The target is a DUF503 domain-containing protein from Chloroflexota, and the sequence used here may be a single domain of it. The binding site spans β-strands, neighbouring loops and part of a helix. The binder is a nanobody, and numbering runs sequentially along each chain.

Target sequence: MHVGALTLELLLPGCTSLKEKRSRLKPLLAALHRTFNLSAAEIDRNDNHTLAVVACVVVANERPHIEQILSRLPSWVENQRPDLQVIDQEITFL

Starting nanobody: QVQLQESGGGLVQAGGSLRLSCAASGYTSSINLVGWYRQAPGKEREFVAAILNDGDTGYADSVKGRFTISRDNAKNTVYLQMNSLKPEDTAVYYCAAKTKDGGRLKYWGQGTQVTVSS

Predicted starting complex, target first:
Amino acid sequence: MHVGALTLELLLPGCTSLKEKRSRLKPLLAALHRTFNLSAAEIDRNDNHTLAVVACVVVANERPHIEQILSRLPSWVENQRPDLQVIDQEITFL
Amino acid sequence: QVQLQESGGGLVQAGGSLRLSCAASGYTSSINLVGWYRQAPGKEREFVAAILNDGDTGYADSVKGRFTISRDNAKNTVYLQMNSLKPEDTAVYYCAAKTKDGGRLKYWGQGTQVTVSS
């Protein structure tokens, strides 16, 4: 059993409030869960309205399979949400 | 291939101002976003500000209203105007750039020291 996490650092250009940040992130988190059948949540920068850190977590029997799933997410996020920018990403195994 | 070079760092008294420059060279047409990060000794690198090709900007809450990011396309240079500086702003400041097809800041400068004395 392997557990992998993708950490995404997101920039939300022009975002002016925490309420706006949450409204922009909530649909993204739901779409990640629905599309990839993974767990996704904001995990850091909760008090900043122009930055977010999102974690996506997957369990599988093999690390290459986890890497294949998680490595698709940064491009997918930017394609789905042109109002966001992925400015850092890191895959870790737990 | 993109090269980034920071300049304009130095020592300044609290309440003072500095302007940092990030000059880009090489294949600069690929750049989508230029950002500033900073790192104080013993701390994690933190986001400061960014500017996108379309002119949109983003700021960390700790610098909003005091720092302004801007761009001169003719010089391939991004500026960080830092006003009302505080001792807490003391750090090495790094310029970084992201390309359109990347999900990360790919190119980094070597850093410039900013020291704010009380």
């Amino acid at each position: 059993m392997h557990v992998g996490a993708l950490t995404l650092e997101l920039l939300l250009p022009g975002c002016t409030s925490l309420k706006e940040k949450r409204s922009r992130l909530k649909p993204l988190l739901a779409a990640l869960h629905r599309t990839f059948n993974l767990s996704a949540a904001e995990i850091d920068r909760n008090d900043n309205h122009t930055l977010a850190v999102v974690a996506c977590v997957v369990v599988a029997n093999e690390r290459p399979h986890i890497e294949q799933i998680l490595s698709r997410l940064p491009s997918w996020v930017e394609n789905q949400r042109p109002d966001l920018q992925v400015i850092d990403q890191e895959i870790t195994f737990l | 291939q993109v090269q980034l070079q920071e300049s304009g760092g130095g020592l300044v008294q609290a309440g003072g101002s500095l302007r940092l420059s990030c000059a880009a060279s090489g294949y600069t047409s690929s750049i989508n976003l230029v950002g500033w990060y900073r790192q104080a000794p013993g701390k994690e690198r933190e986001f400061v500000a960014a500017i996108l090709n379309d002119g949109d900007t983003g700021y960390a809450d700790s610098v909003k209203g005091r720092f302004t990011i801007s761009r001169d396309n003719a010089k391939n240079t991004v500026y960080l105007q830092m006003n009302s500086l505080k001792p807490e702003d003391t750090a090495v400041y790094y310029c970084a750039a992201k390309t359109k097809d990347g999900g990360r800041l790919k190119y980094w400068g070597q850093g410039t020291q900013v020291t704010v004395s009380s």

All structures and outcomes here are computed predictions, and none comes from an assay. Each mutant is built on and compared with the reference, the best design so far. Edits always refer to nanobody residues.

At the start, the nanobody's CDR3 lies along the target strand from Gln85 to Gln89 and reaches helical Glu78. CDR1 meets target Gln85, CDR2 meets the loops around target Pro13 and Thr50, and framework Phe47 covers target Leu11, Leu51 and Ile87.

## Mutant 1

K98E+R104G is predicted to bind far more weakly. In the reference CDR3, Lys98 forms a salt bridge with target Glu78, hydrogen-bonds to Gln85 and contacts Val86, while Arg104 rests on target Gln89. The mutant has no reliable pose. Placing a carboxylate near Glu78 is plausibly repulsive, although the loss of Arg104 may also contribute.

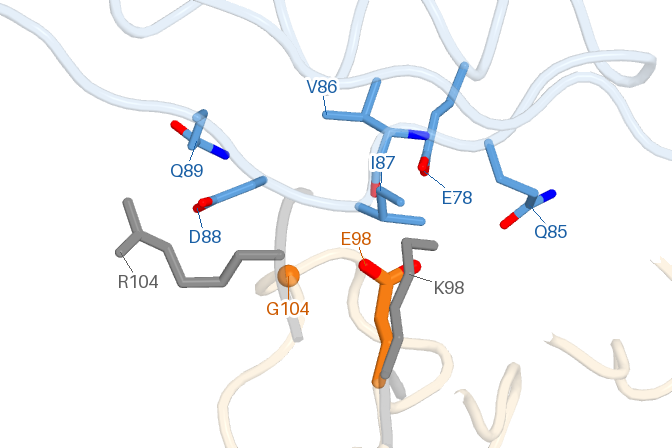
K98E+R104G overlaid on the reference pose, with old side chains gray, new ones orange and target residues, including Glu78 and Gln89, blue. These views use one predicted model apiece and draw its polar contacts as dashes; the text counts only contacts that most of the models share.

## Mutant 2

N32R+T57S ranks worse. CDR1 residue 32 trades a hydrogen bond to target Gln85 for a salt bridge with Glu78. In CDR2, residue 57 loses its backbone hydrogen bond with target Gly14 and only grazes Leu11. The new ion pair apparently does not compensate for the lost bonds.

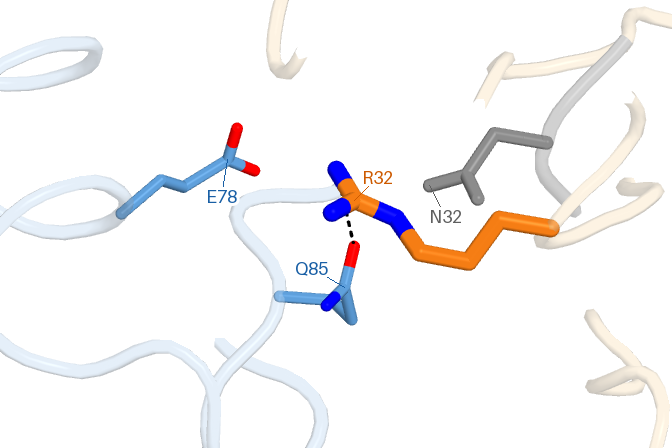
N32R with target Glu78 and Gln85.

## Mutant 3

With G102S, predicted affinity decreases. Gly102 in CDR3 only brushes target Glu78, and serine makes no lasting contact. So small a difference explains little, but the loop may need a backbone conformation that glycine adopts most easily.

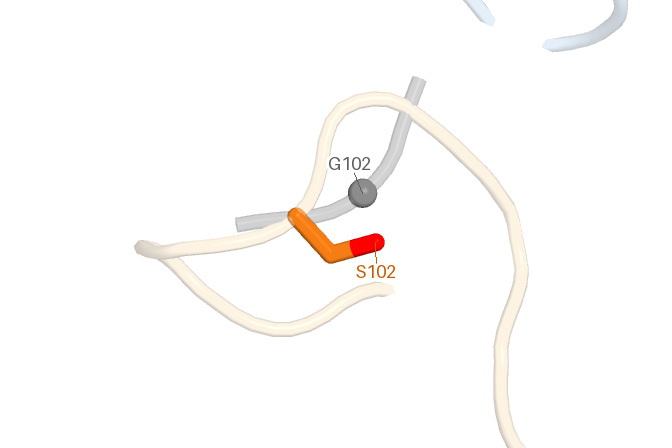
G102S, with no target residue near enough to draw.

## Mutant 4

L52M+G103S is expected to reduce affinity sharply. Leu52 in CDR2 had nestled against target Pro13 and Gln85, and the backbone of Gly103 in CDR3 had hydrogen-bonded to target Gln89. The mutant cannot be placed with confidence, and either edit could be responsible.

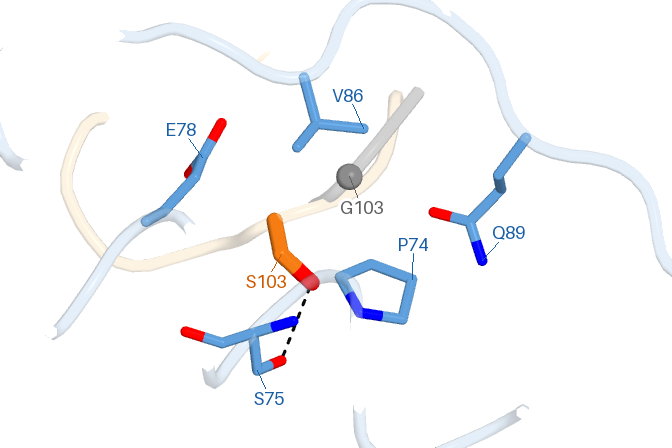
G103S with target Pro74, Ser75, Glu78, Val86 and Gln89.

## Mutant 5

G58N ranks far worse. Gly58 makes only glancing contact with target Leu11, yet the mutant yields no dependable pose. This CDR2 glycine lies between Thr57 and Tyr59, whose backbones bond to target Gly14 and Thr50, so there may be no room for a side chain.

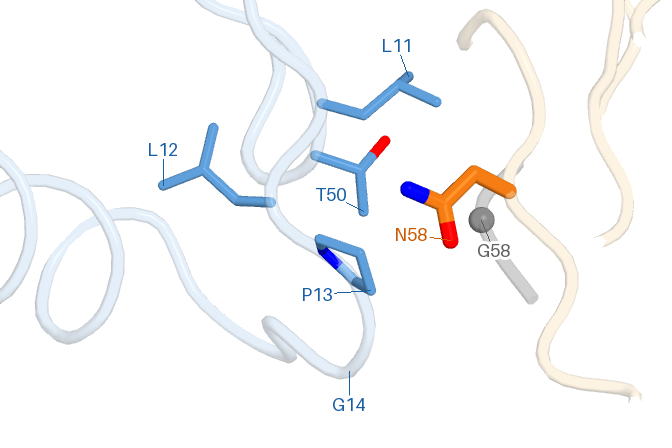
G58N with target Leu11, Pro13, Gly14 and Thr50.

## Mutant 6

G103Y is predicted to bind more tightly and becomes the reference. In place of glycine's backbone hydrogen bond to target Gln89, tyrosine lies against Pro74, Ser75 and Glu78 of the target helix and Val86 of the strand. Nanobody Asp61 also gains contact with target His49, while Arg104 stops packing against target Gln89. The broad ring probably helps by burying surface between helix and strand.

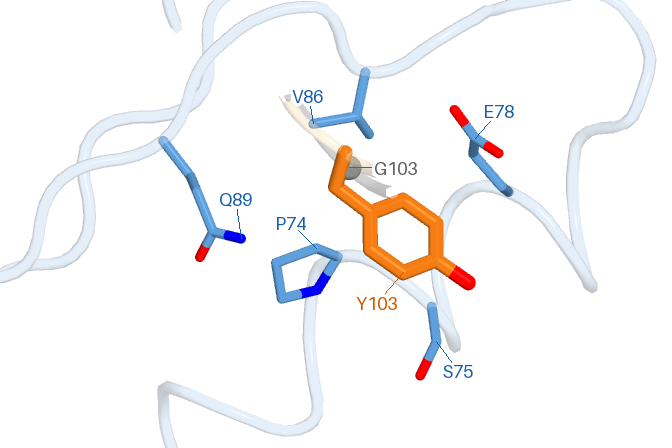
G103Y with target Pro74, Ser75, Glu78, Val86 and Gln89.

## Mutant 7

Predicted affinity falls with L33Y+L52P. Tyr33 in CDR1 keeps leucine's contact with target Gln85 and adds Leu11 and Ile87, but Pro52 leaves target Pro13 and Gln85 for Leu11. Despite some gains in CDR3, the hydrogen bonds from Asn32 to target Gln85 and from Thr57 to target Gly14 disappear. Proline may distort CDR2, although its effect is not isolated.

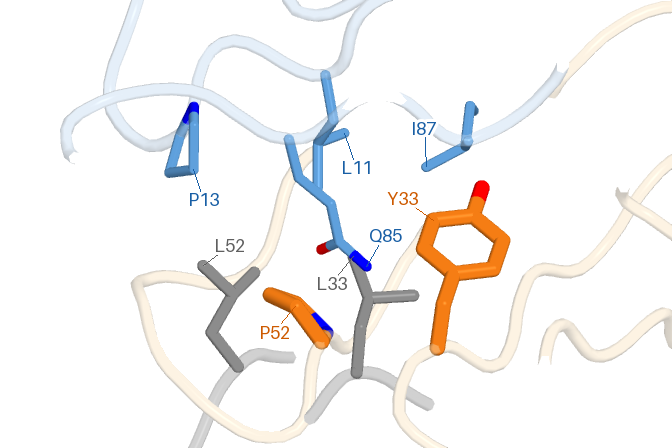
L33Y+L52P with target Leu11, Pro13, Gln85 and Ile87.

## Mutant 8

D56F+K98R is expected to lower affinity greatly. Asp56 in CDR2 had rested on target Pro13, and Lys98 had engaged target Glu78, Gln85 and Val86. No credible pose remains. Arginine preserves the charge, so its bulkier tip may fit poorly, or phenylalanine may crowd the target loop.

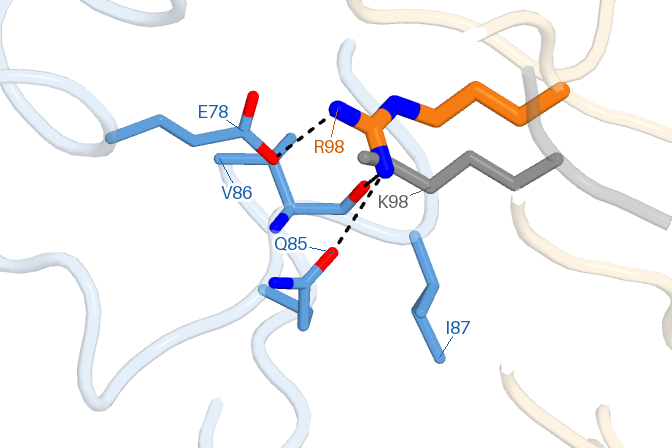
K98R with target Glu78, Gln85, Val86 and Ile87.

## Mutant 9

R104Y+L105W ranks worse. In the current reference, Arg104 forms a salt bridge with target Asp88 and a hydrogen bond to the Gln89 backbone; tyrosine holds neither. Trp105, like leucine, lies against target Ile87 and bonds to its backbone. Other contacts shift both ways, but losing the charge pair is a likely cost.

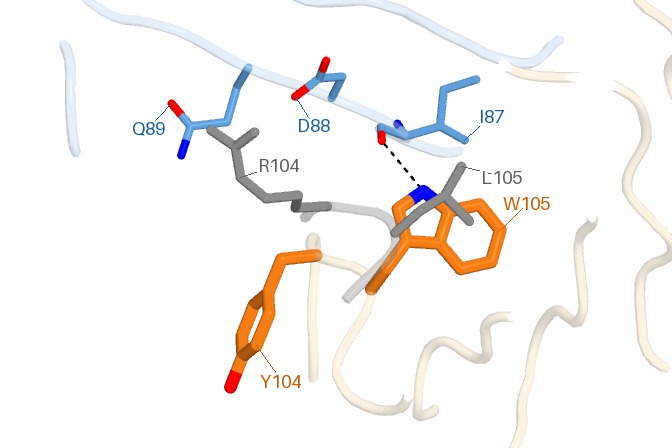
R104Y+L105W with target Ile87, Asp88 and Gln89.

## Mutant 10

G102N is predicted to bind much more weakly. Glycine skims target Glu78 and Val86, whereas asparagine has no stable partner. The contacts hardly account for the drop, but together with G102S it suggests that CDR3 depends on glycine here for its shape.

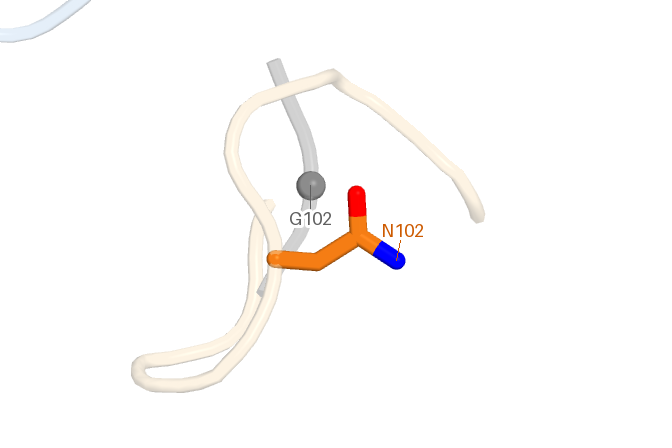
G102N, with no target residue within drawing range.

## Mutant 11

T57S+Y103S is expected to reduce affinity. Ser103 still touches target Pro74 and Ser75 and hydrogen-bonds to the latter, but loses the ring's contacts with Glu78 and Val86. In CDR2, Ser57 again lacks the bond to target Gly14, and Tyr59 loses its bond to target Thr50. Framework Glu44 also approaches the like-charged target Glu90. New polar contacts elsewhere seem insufficient to offset these changes.

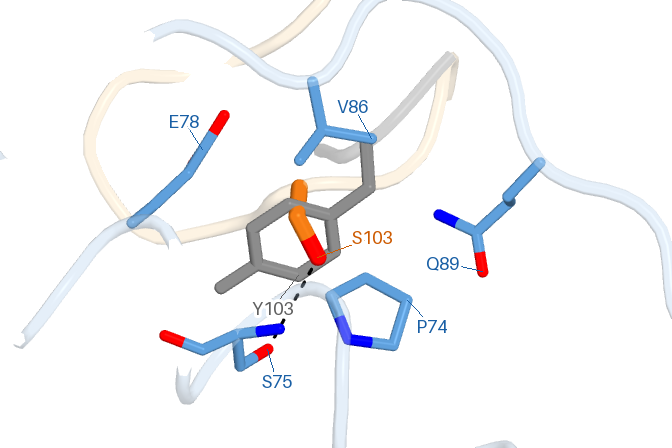
Y103S with target Pro74, Ser75, Glu78 and Val86.

## Mutant 12

With L33Q, predicted affinity drops steeply. Leu33 had pressed against target Gln85, and the mutant has no trustworthy pose. The nonpolar target residues Leu11 and Ile87 lie nearby, so a polar amide may be costly to bury here.

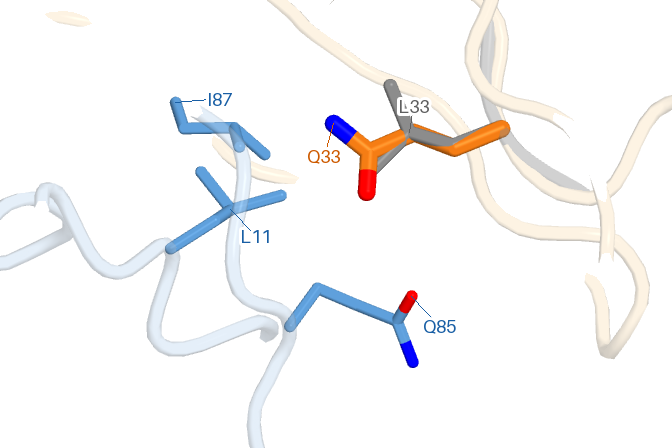
L33Q overlaid on the reference pose, with target Leu11, Gln85 and Ile87.

## Mutant 13

L105P ranks worse. Leu105 both packs against target Ile87 and shares a backbone hydrogen bond with it, while proline scarcely reaches it. Proline has no amide hydrogen to donate, which probably disrupts this pairing. Tyr103 gains a backbone bond with target Asp88, but the bonds from Thr57 to target Gly14 and from Lys98 to target Gln85 are lost.

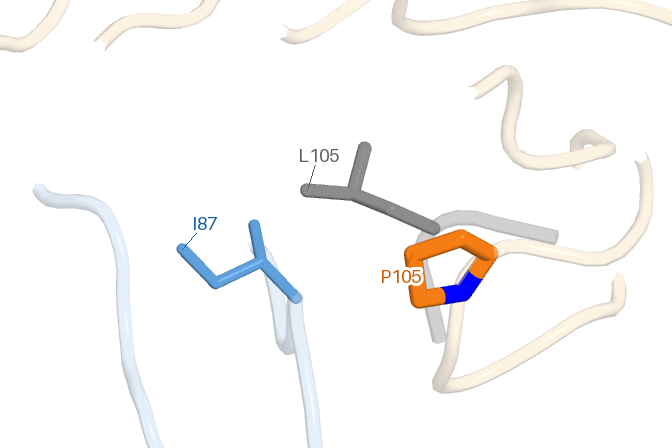
L105P with target Ile87.

## Mutant 14

L52F is predicted to bind far more weakly. Leucine had fitted against target Pro13 and Gln85, and with phenylalanine no convincing pose emerges. Both side chains are hydrophobic, so the likelier problem is the size and shape of the rigid ring.

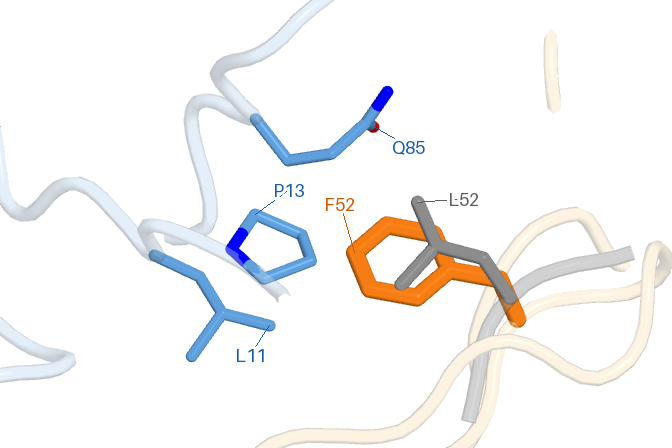
L52F with target Leu11, Pro13 and Gln85.

## Mutant 15

Predicted affinity decreases markedly with L52I+R104F. Ile52 retains target Pro13 but loses Gln85. Phe104 leans on target Gln89, giving up arginine's hydrogen bond there and its salt bridge with Asp88. The backbone bond between Leu105 and target Ile87 also goes. Both CDR2 and CDR3 appear to loosen, so neither edit can be singled out.

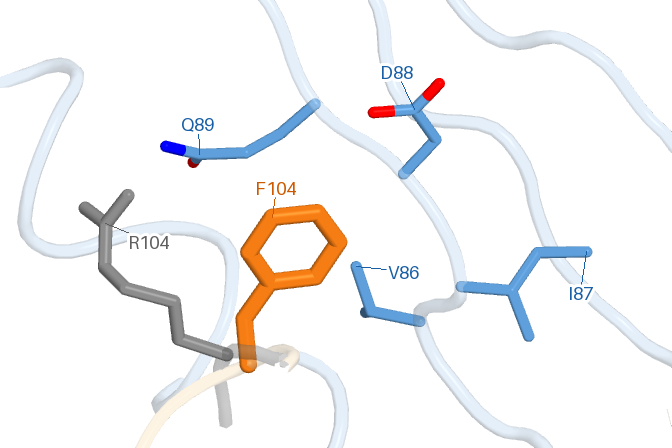
R104F with target Val86, Ile87, Asp88 and Gln89, the old binder overlaid on the new pose.

## Mutant 16

N32K+D56S is expected to enhance affinity, and both edits enter the reference. Lys32 lies against target Gln85 instead of hydrogen-bonding to it, and Ser56 touches target Pro13 more lightly than aspartate did. In CDR3, Lys98 exchanges packing on target Val86 for a bond to its backbone, and Tyr103 gains a backbone bond with target Asp88. Firmer attachment to the strand may explain the gain, as may a more positive binder facing an acidic site.

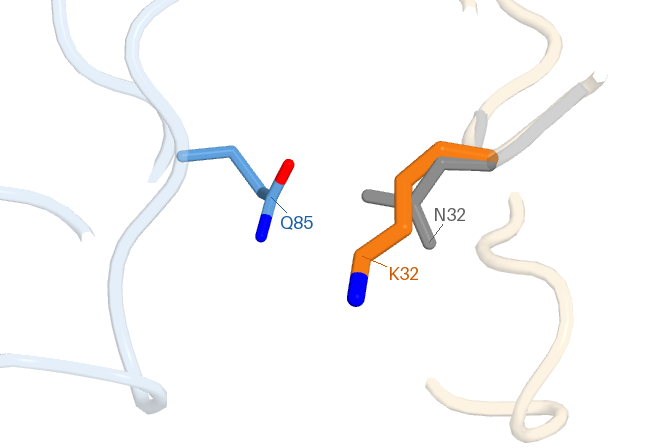
N32K with target Gln85.

## Mutant 17

S56T+Y103R ranks much worse. Thr56 makes fuller contact with target Pro13. Arg103 keeps target Pro74 and Ser75 and bonds to the Ser71 backbone, but loses Glu78, Val86 and Asp88. The pose shifts: Lys32 pairs with target Glu78, both it and Leu33 leave target Gln85, and Leu52 leaves target Pro13. Arginine, like serine, seems unable to span helix and strand as tyrosine does, though Thr56 may share the blame.

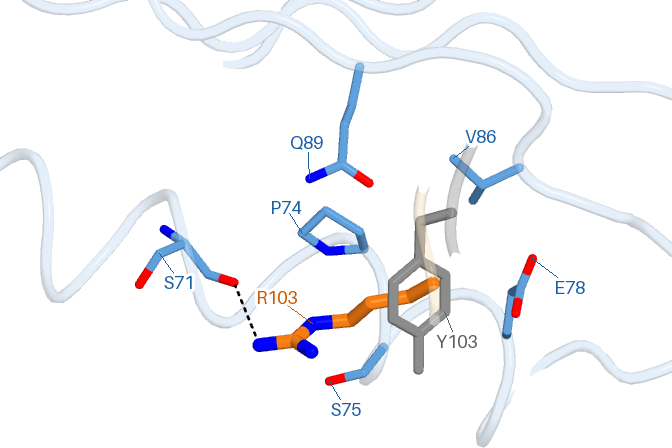
Y103R with target Ser71, Pro74, Ser75, Glu78 and Val86.

## Mutant 18

N53D+K106S is predicted to bind more tightly, and the pair is carried forward. Neither position 53 in CDR2 nor position 106 in CDR3 makes persistent contact with the target, before or after, so contacts do not explain the gain. The edits lower the net charge, which argues against a simple preference for a more positive binder. An indirect effect on loop shape is possible.

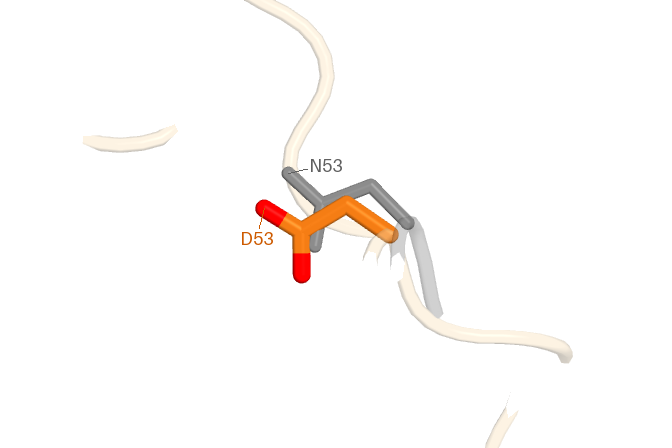
N53D, with no target residue close enough to show.

## Mutant 19

With L52F+Y59R, predicted affinity decreases greatly. Phe52 adds target Leu11 to its contacts with Pro13 and Gln85, and Arg59 preserves the backbone bond to target Thr50. However, Lys98 and Tyr103 lose their bonds to the backbones of target Val86 and Asp88. Since L52F alone also fares badly, the ring may be displacing the binder from the strand.

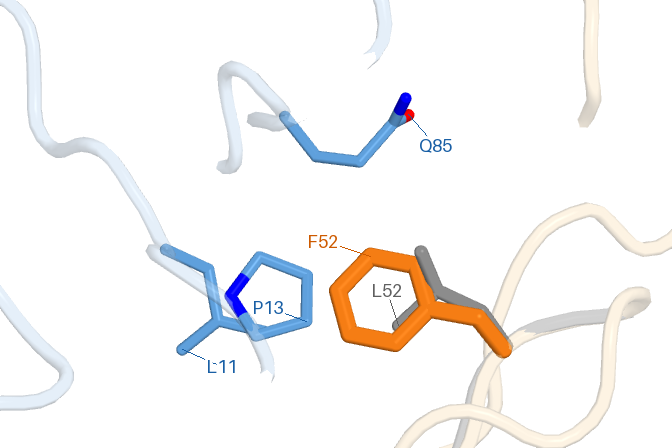
L52F with target Leu11, Pro13 and Gln85.

## What the target favors

The best design overall is mutant 18, which carries N32K+N53D+D56S+G103Y+K106S. It ranks far better than the starting nanobody, and its modelled interface is moderately confident.

Final nanobody: QVQLQESGGGLVQAGGSLRLSCAASGYTSSIKLVGWYRQAPGKEREFVAAILDDGSTGYADSVKGRFTISRDNAKNTVYLQMNSLKPEDTAVYYCAAKTKDGYRLSYWGQGTQVTVSS

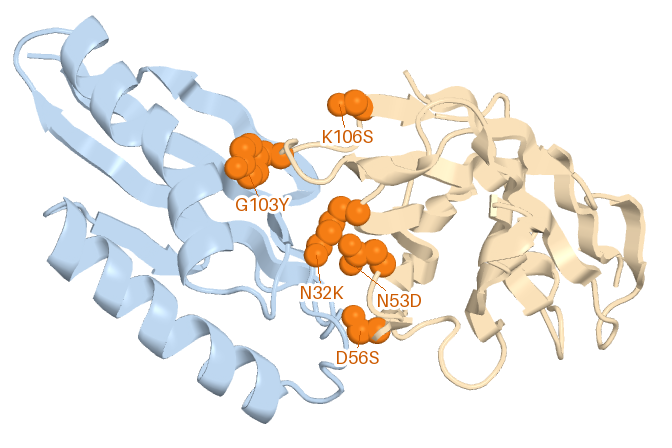
The final complex, with the target pale blue, the binder pale orange and side chains that differ from the start as orange spheres.

The predictions favor a CDR3 fastened along the target strand. Lys98 serves target Glu78, Gln85 and Val86, Arg104 pairs with target Asp88, and Leu105 bonds to the backbone of target Ile87. Tyrosine at 103, the only edit to help on its own, covers the target helix and Val86.

Around this core, they favor moderately sized nonpolar side chains, with Leu33 against target Gln85 and Leu52 against target Pro13 and Gln85. Thr57 and Tyr59 hold the target loops through backbone bonds, and Phe47, never varied, covers target Leu11 and Leu51. Lys32 with Ser56, and Asp53 with Ser106, are supported only as pairs.

The clearest things to avoid are side chains at glycines 58 and 102, glutamine at 33, phenylalanine at 52 and proline at 105. Replacing Lys98, Tyr103 or Arg104 also appears unfavorable, although each was tested only alongside another edit.